Side-chain changes in a minibinder against a Bifidobacterium PemK-like protein

The target was a PemK-like protein from Bifidobacterium bifidum, or possibly one domain of it. Its binding site combined a set of strands and an adjoining loop with the face of a neighboring helix.

Target sequence: MAAIVIQADDDGGVAVKLTSNPTWHGAGDVQLPEYEHAGLTHLTTARCAQLVRFRRSDLQGFAGRLSRNDAIRVANAVGEVKPEEQVWL

Starting binder, 85 residues: QSEAEAERLRRRWREFMRDIRPVLQRLLDLLDSGSSEAAEEAVAEMAIQQRRFVKKYPEFPPSHIARIFRVALNSQVEELPPPDD

Computed backbone of the complex, before any changes:
Amino acid sequence: MAAIVIQADDDGGVAVKLTSNPTWHGAGDVQLPEYEHAGLTHLTTARCAQLVRFRRSDLQGFAGRLSRNDAIRVANAVGEVKPEEQVWL
Amino acid sequence: QSEAEAERLRRRWREFMRDIRPVLQRLLDLLDSGSSEAAEEAVAEMAIQQRRFVKKYPEFPPSHIARIFRVALNSQVEELPPPDD
Repeated sequence: MAAIVIQADDDGGVAVKLTSNPTWHGAGDVQLPEYEHAGLTHLTTARCAQLVRFRRSDLQGFAGRLSRNDAIRVANAVGEVKPEEQVWL
Repeated sequence: QSEAEAERLRRRWREFMRDIRPVLQRLLDLLDSGSSEAAEEAVAEMAIQQRRFVKKYPEFPPSHIARIFRVALNSQVEELPPPDD
């Protein structure tokens, strides 16, 4: 699955889930209008409340970096998610 | 009273997000220029701005403030295995 890495170290890190499902409107959801800049092929939503912990061996491929505007959108959304709204997948 | 404090913290958070946005934009603009001089400037500016925001917004943990800078400046799209469940 596609995900945005928001924190990484030598052992692994934390990422937020991406979805192309247009019906997602929950807390921490932010659309990425410039998704093509990051190598994504469909209009994509970052689900900043849905967290994945990963190890470096879990990385299966780099798709790209977010555009400036999308990176700021994600950073704002991550900052707005309350701890009780977080879901670890 | 605890509702009033919660409302105050929500106002401070909105102020913080409004205040940090142009700083993040400028840092990203510096990184996009592609020069090593601009990259060094962005690192130095980020350190200065993180300290400023920690002092200006004592309501928020310094690690949370640092995380917002890190997320904005380093977000990468990767493929991961599907989560179990």

All structures and binding outcomes here were computed predictions, and none was measured in an experiment.

In the starting model, binder residues 75 to 80 formed a strand that made backbone hydrogen bonds with the target's N-terminal strand and with its segment from Q60 to G64. Binder helices 1 and 3 lay against the target helix running from R68 to G79. Each design below made one change to the best binder at that point, called the reference, and was compared with it.

The first change was R21H in helix 1, where the arginine only grazed target I72 and N76. The R21H variant was predicted to bind far more tightly than the starting binder. Histidine rested against target R68 and hydrogen-bonded to N69, while binder Q25 gained a hydrogen bond to target R68. A compact, mostly neutral ring probably suited the surroundings of that arginine better than another positive charge. This design became the reference.

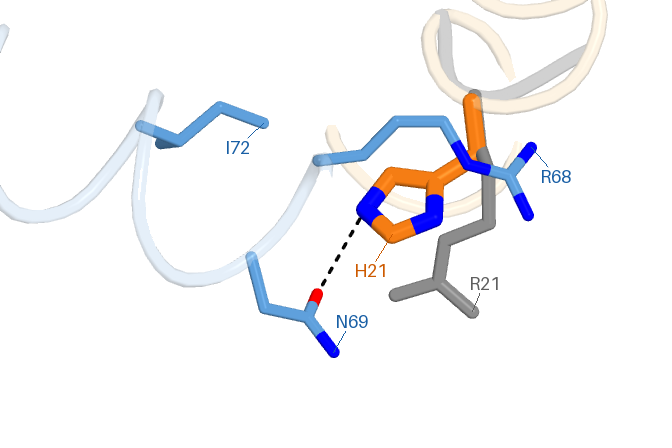
R21H with the old binder laid onto the new pose, showing the old side chain in gray, the new one in orange and target R68, N69 and I72 in blue. Throughout, dashed lines are the polar contacts of just the one model drawn; the description keeps to bonds found in a majority of the models.

The binder was next changed by W13F, at a helix 1 tryptophan that touched target I72 and N76. What followed was a predicted impairment of binding. Phenylalanine lay against target N76 and E80, and target R68 lost its packing with binder H21 and its hydrogen bond with binder Q25. The larger indole may have helped hold helix 1 in position.

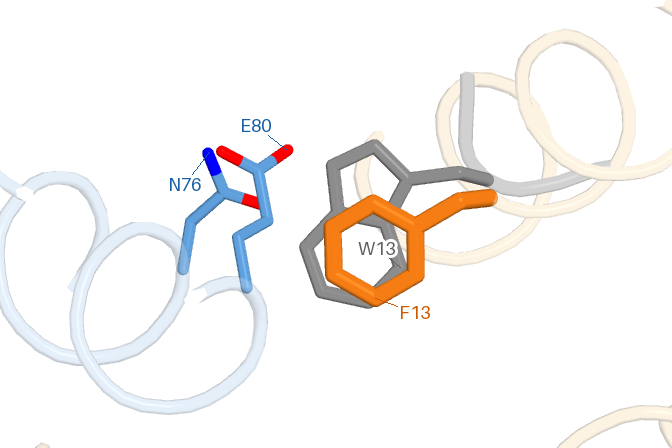
W13F near target N76 and E80, with the old binder laid onto the new pose.

Q76E altered a strand residue that paired with the backbone of target V5 and touched F62. With this change, the modelled affinity fell. Glutamate kept both contacts and added a salt bridge to target R65, so the contacts alone did not explain the result. Possibly the new pair failed to repay the cost of partly removing a charge from water.

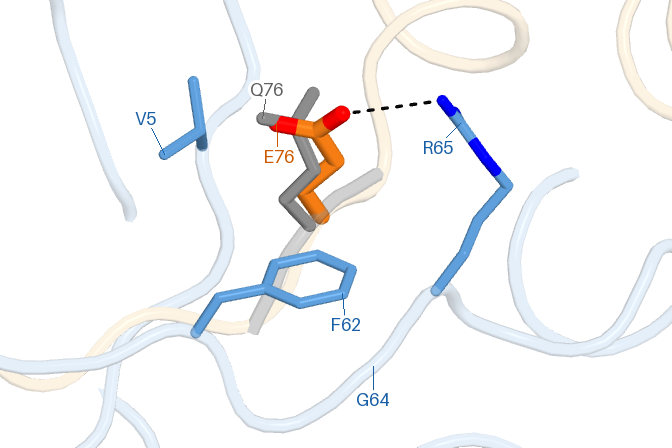
Q76E with target V5, F62, G64 and R65.

S75A removed a hydroxyl at the start of the strand, where serine made backbone hydrogen bonds with target V5 and L66 and leaned on L66. Predicted binding afterward was weaker. Alanine kept the contacts with target L66 and reached A71, but the bond to V5 disappeared. Since that bond involved only backbone atoms, serine presumably helped indirectly, by shaping the entry into the strand.

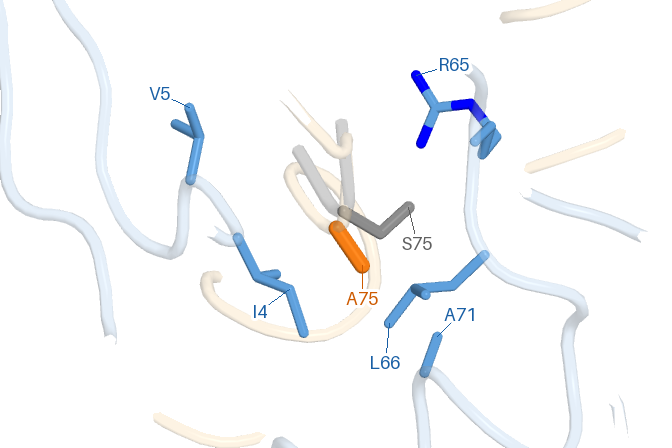
S75A among target I4, V5, R65, L66 and A71.

E79D shortened a strand glutamate that touched target M1, Q60 and G61 and hydrogen-bonded to their backbones. Swapping in aspartate gave a much weaker binder in the prediction. The hydrogen bonds survived, but packing against target M1 and G61 did not. With the charge unchanged, the likely problem was reach.

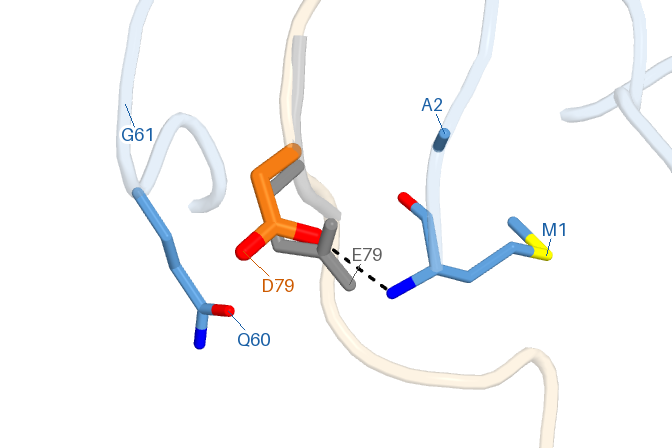
E79D beside target M1, A2, Q60 and G61.

P83I changed the loop after the strand, where proline sat against target M1 and L89. This variant was expected to bind far less tightly than the reference. Isoleucine touched the same residues, yet helix 1 lost contacts with target R65 and R68 and gained others with N76 and E80. Proline's ring restricts the backbone, and that stiffness may have mattered more than hydrophobic bulk.

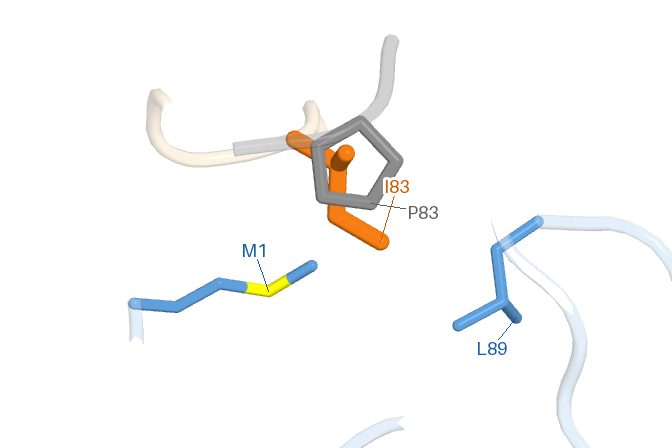
P83I with target M1 and L89.

In helix 3, L73F replaced a leucine whose only target contact was a hydrogen bond from its backbone to R65. The computed consequence was a large impairment. That bond remained, and the ring found no new partner, while binder H21 and L28 lost their packing against target R68 and R65, respectively. The bulkier side chain may have disturbed how the binder's helices fitted together.

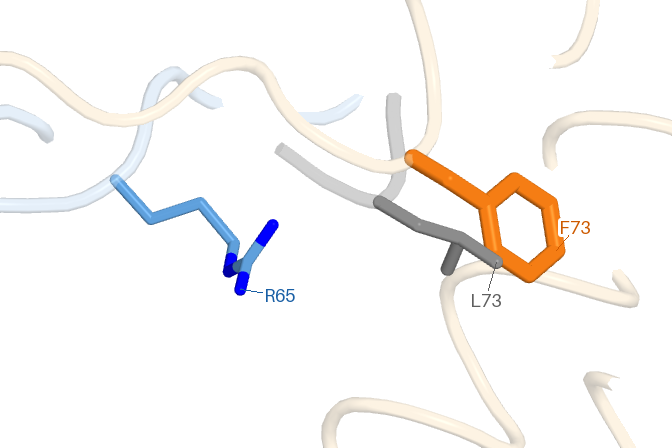
L73F and target R65.

L28I moved the branch point of a helix 1 side chain that lay against target R65 and R68. With L28I, predicted affinity rose sharply. Isoleucine kept only the contact with target R65, but in helix 3, binder R67 now packed against target A75 and binder I68 against target I72. The new shape perhaps let both helices settle better on the target. This design, carrying R21H and L28I, became the reference.

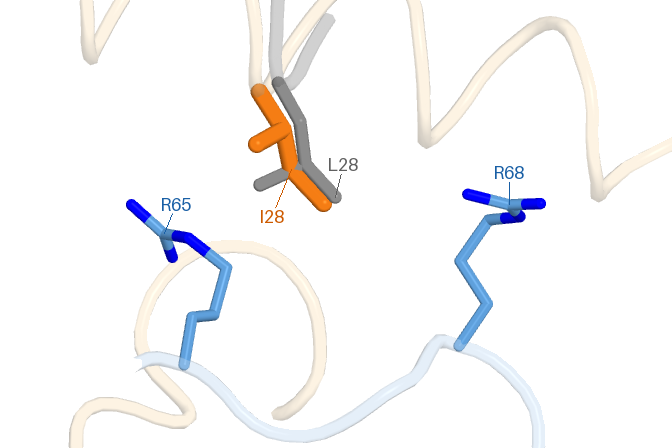
L28I beside target R65 and R68.

Q76E was then tried on this new background, where the glutamine still paired with target V5 and touched F62. Modelled binding after the change was much weaker. The salt bridge to target R65 formed again, and binder R67 lost its hydrogen bond to the backbone of target A75. Both backgrounds thus suggested that a neutral amide suited this position better than an acid, despite the nearby arginine.

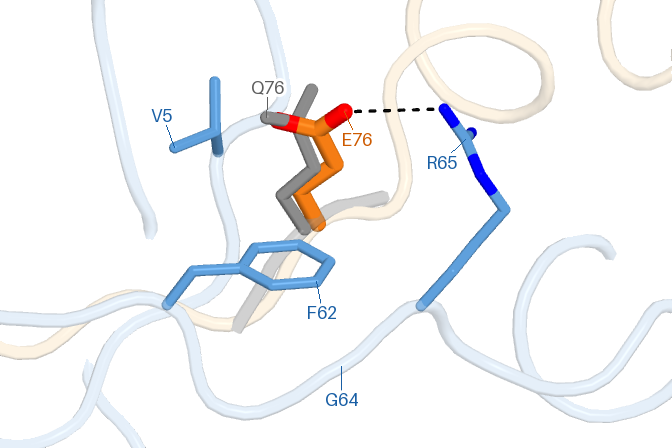
Q76E shown with target V5, F62, G64 and R65.

A72V enlarged a helix 3 alanine that made only glancing contact with target R65 and A71. With valine swapped in, the binder ended up weaker in the model. The new residue touched target A71 and I72, and its backbone bonded to target R65. However, binder N74 lost its own bond to that arginine and binder I68 came off target I72, so valine seemed to gain its contacts by crowding its neighbors.

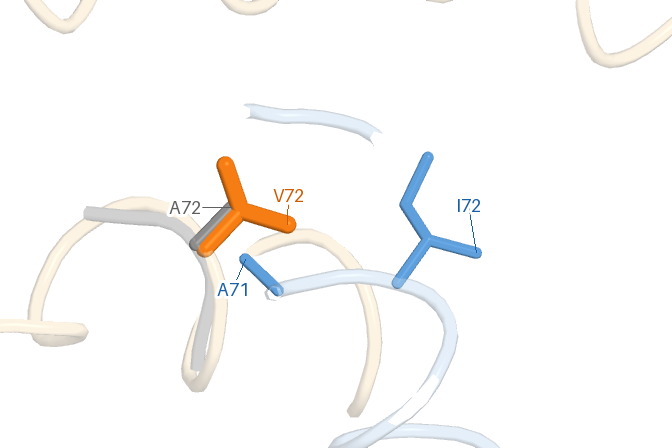
A72V next to target A71 and I72.

E78D shortened a mid-strand glutamate that paired with target A3, lay against V5, L59 and F62, and hydrogen-bonded to the F62 backbone. The E78D variant was predicted to bind far less tightly than the reference. Aspartate preserved the pairing and packing but lost the bond to target F62, probably because its carboxylate could not reach far enough.

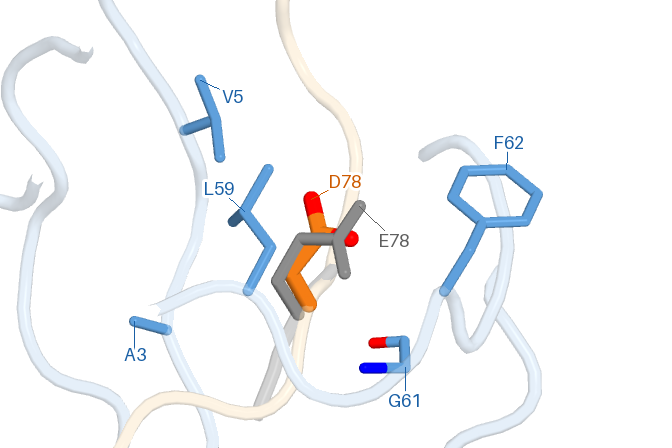
E78D among target A3, V5, L59, G61 and F62.

E78A cut the same glutamate back to a methyl group, removing the carboxylate that had reached the backbone of target F62. What followed in the model was impaired binding. Alanine still paired with target A3 and touched F62, but lost the F62 hydrogen bond and the contacts with V5 and L59. The penalty was smaller than for aspartate, perhaps because alanine left no unsatisfied charge among hydrophobic residues.

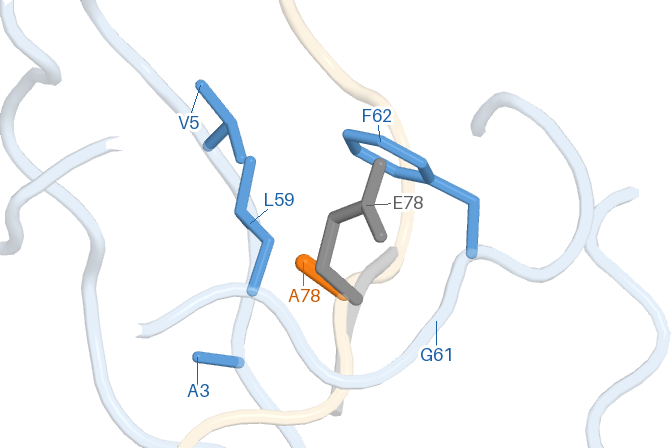
E78A with target A3, V5, L59, G61 and F62.

W13S put a small polar residue in place of the helix 1 tryptophan, which in this reference rested on target I72. With serine there, computed affinity dropped. The position no longer held any consistent target contact, binder H64 lost its hydrogen bond to target N76, and binder I68 left target I72. As with W13F, the full indole appeared to support contacts beyond its own.

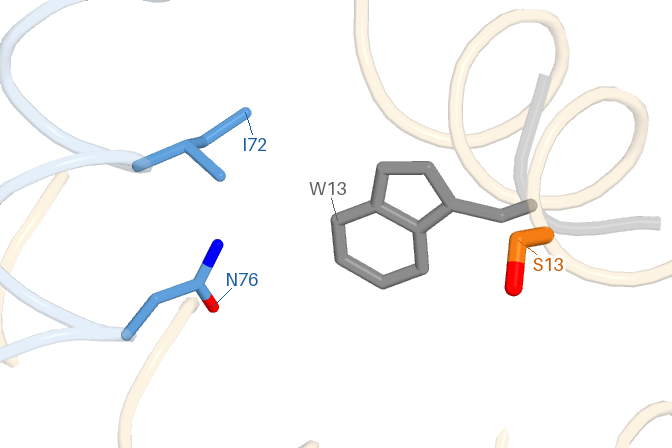
W13S near target I72 and N76.

Q25Y replaced a helix 1 glutamine that lay along target R68 and hydrogen-bonded to it. Binding after Q25Y was predicted to be weaker. Tyrosine touched target R68 and I72 without making that bond, while binder W13 and M17 came away from target I72. The ring probably displaced its helix, which would fit binder W13 moving over to target N76, G79 and E80.

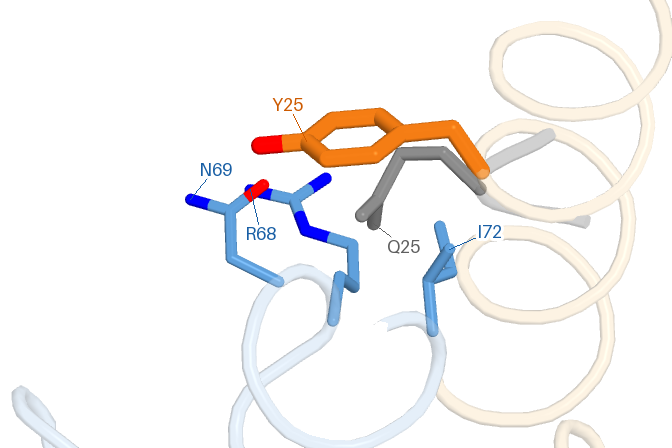
Q25Y with target R68, N69 and I72, the old binder laid onto the new pose.

Further along helix 1, D32W changed an aspartate that formed a salt bridge with target R65. Swapping in tryptophan left a far weaker predicted binder. The indole lay against the arginine, but the charge pair was gone, as were the contacts of binder R67 with target A75. Here, unlike at position 76, an acid seemed the better partner for target R65.

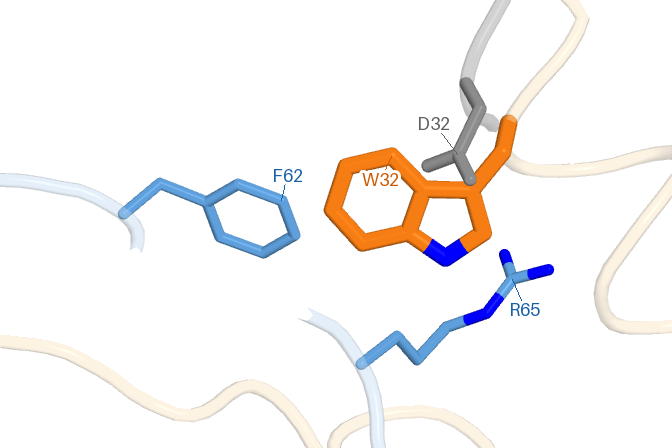
D32W beside target F62 and R65.

N74T changed the end of helix 3, where asparagine touched target V5, I6 and Q7 and bonded through its backbone to R65. This variant was computed to bind much less tightly than the reference. Threonine traded those contacts for a hydrogen bond to the backbone of target I6, and binder S75 lost its pairing with target V5. A beta-branched residue may have fitted poorly at the turn from helix to strand.

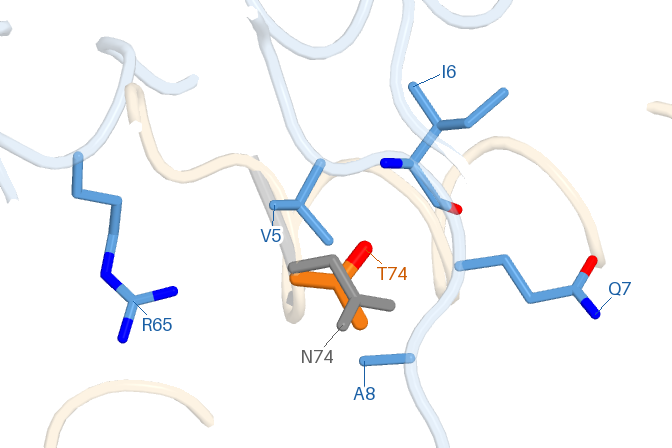
N74T among target V5, I6, Q7, A8 and R65.

The binder was also changed by R70Y, at a helix 3 arginine that touched target Q7. A severe impairment of predicted binding followed. Tyrosine spread across target V5, I6, Q7 and A8, but binder W13 and M17 lost target I72, and binder H21 stopped packing against target R68. Making room for the ring probably shifted the helices on the target.

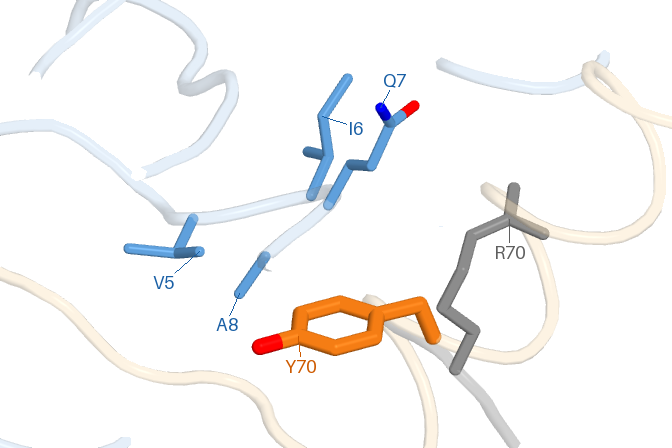
R70Y with target V5, I6, Q7 and A8.

L24Y placed an aromatic ring in helix 1, where leucine leaned on target R68. With L24Y, expected affinity fell steeply. Tyrosine still touched that arginine, but binder H21 lost its hydrogen bond to target N69, and binder R67 lost hold of target A75. The space probably accommodated a leucine more easily than a long, rigid phenol.

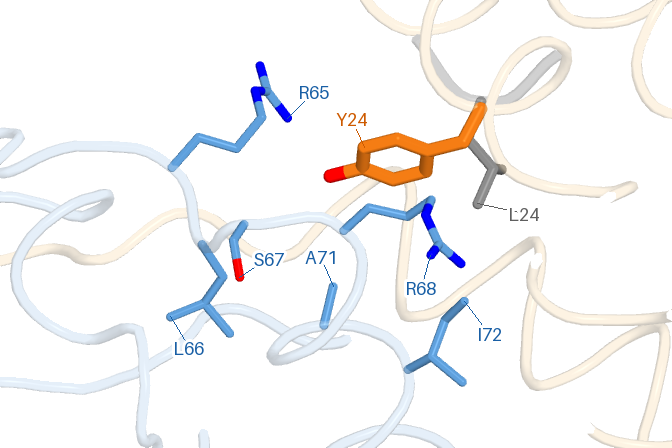
L24Y near target R65, L66, S67, R68, A71 and I72.

P81A replaced the proline just past the strand, which sat against target D58 and Q60. Modelled binding after this change was weaker. Alanine, which has the backbone NH that proline lacks, formed a backbone hydrogen bond with target D58 and still touched it. However, it lost target Q60, and binder L80 came off target D58. The ring's packing and rigidity were apparently worth more than the added bond.

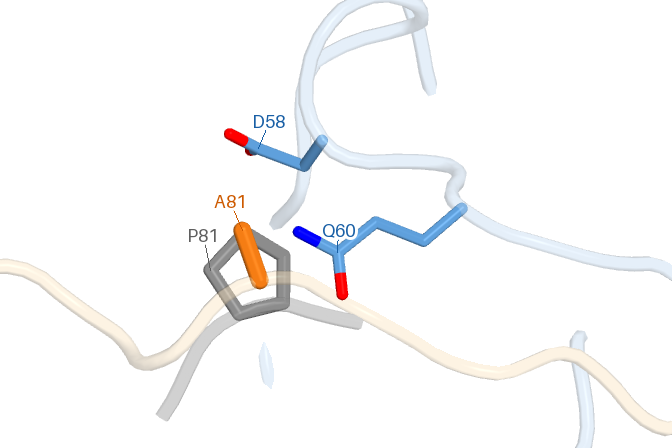
P81A beside target D58 and Q60.

The best design overall carried R21H and L28I. It was predicted to bind far better than the starting binder, and its interface was modelled with confidence.

Final sequence: QSEAEAERLRRRWREFMRDIHPVLQRLIDLLDSGSSEAAEEAVAEMAIQQRRFVKKYPEFPPSHIARIFRVALNSQVEELPPPDD

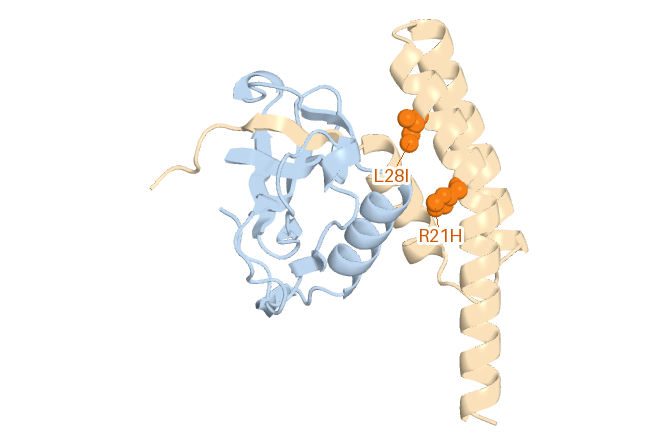
The whole final complex, with the target in pale blue, the binder in pale orange and the side chains changed by R21H and L28I as orange spheres.

The predictions favored a binder that paired its strand with the target's backbone and kept S75, a neutral Q76 and full-length glutamates at 78 and 79. Binder V71, V77 and L80 supplied hydrophobic packing, although they were never varied. Leading into the strand, the preferred residues were R70, a small A72, L73 and N74, and after it, prolines at 81 and 83.

On helix 1, the predictions favored a large W13 against target I72, histidine at 21 to bond with target N69, and leucine at 24 and glutamine at 25 beside target R68. Target R65 was best met by isoleucine at 28 and an acid at 32. The models disfavored new aromatic rings at binder positions 24, 25, 32, 70 and 73, beta-branching at 72 and 74, and shortened acids in the strand. An added local contact often came with weaker predicted binding, particularly when contacts elsewhere were lost along the way.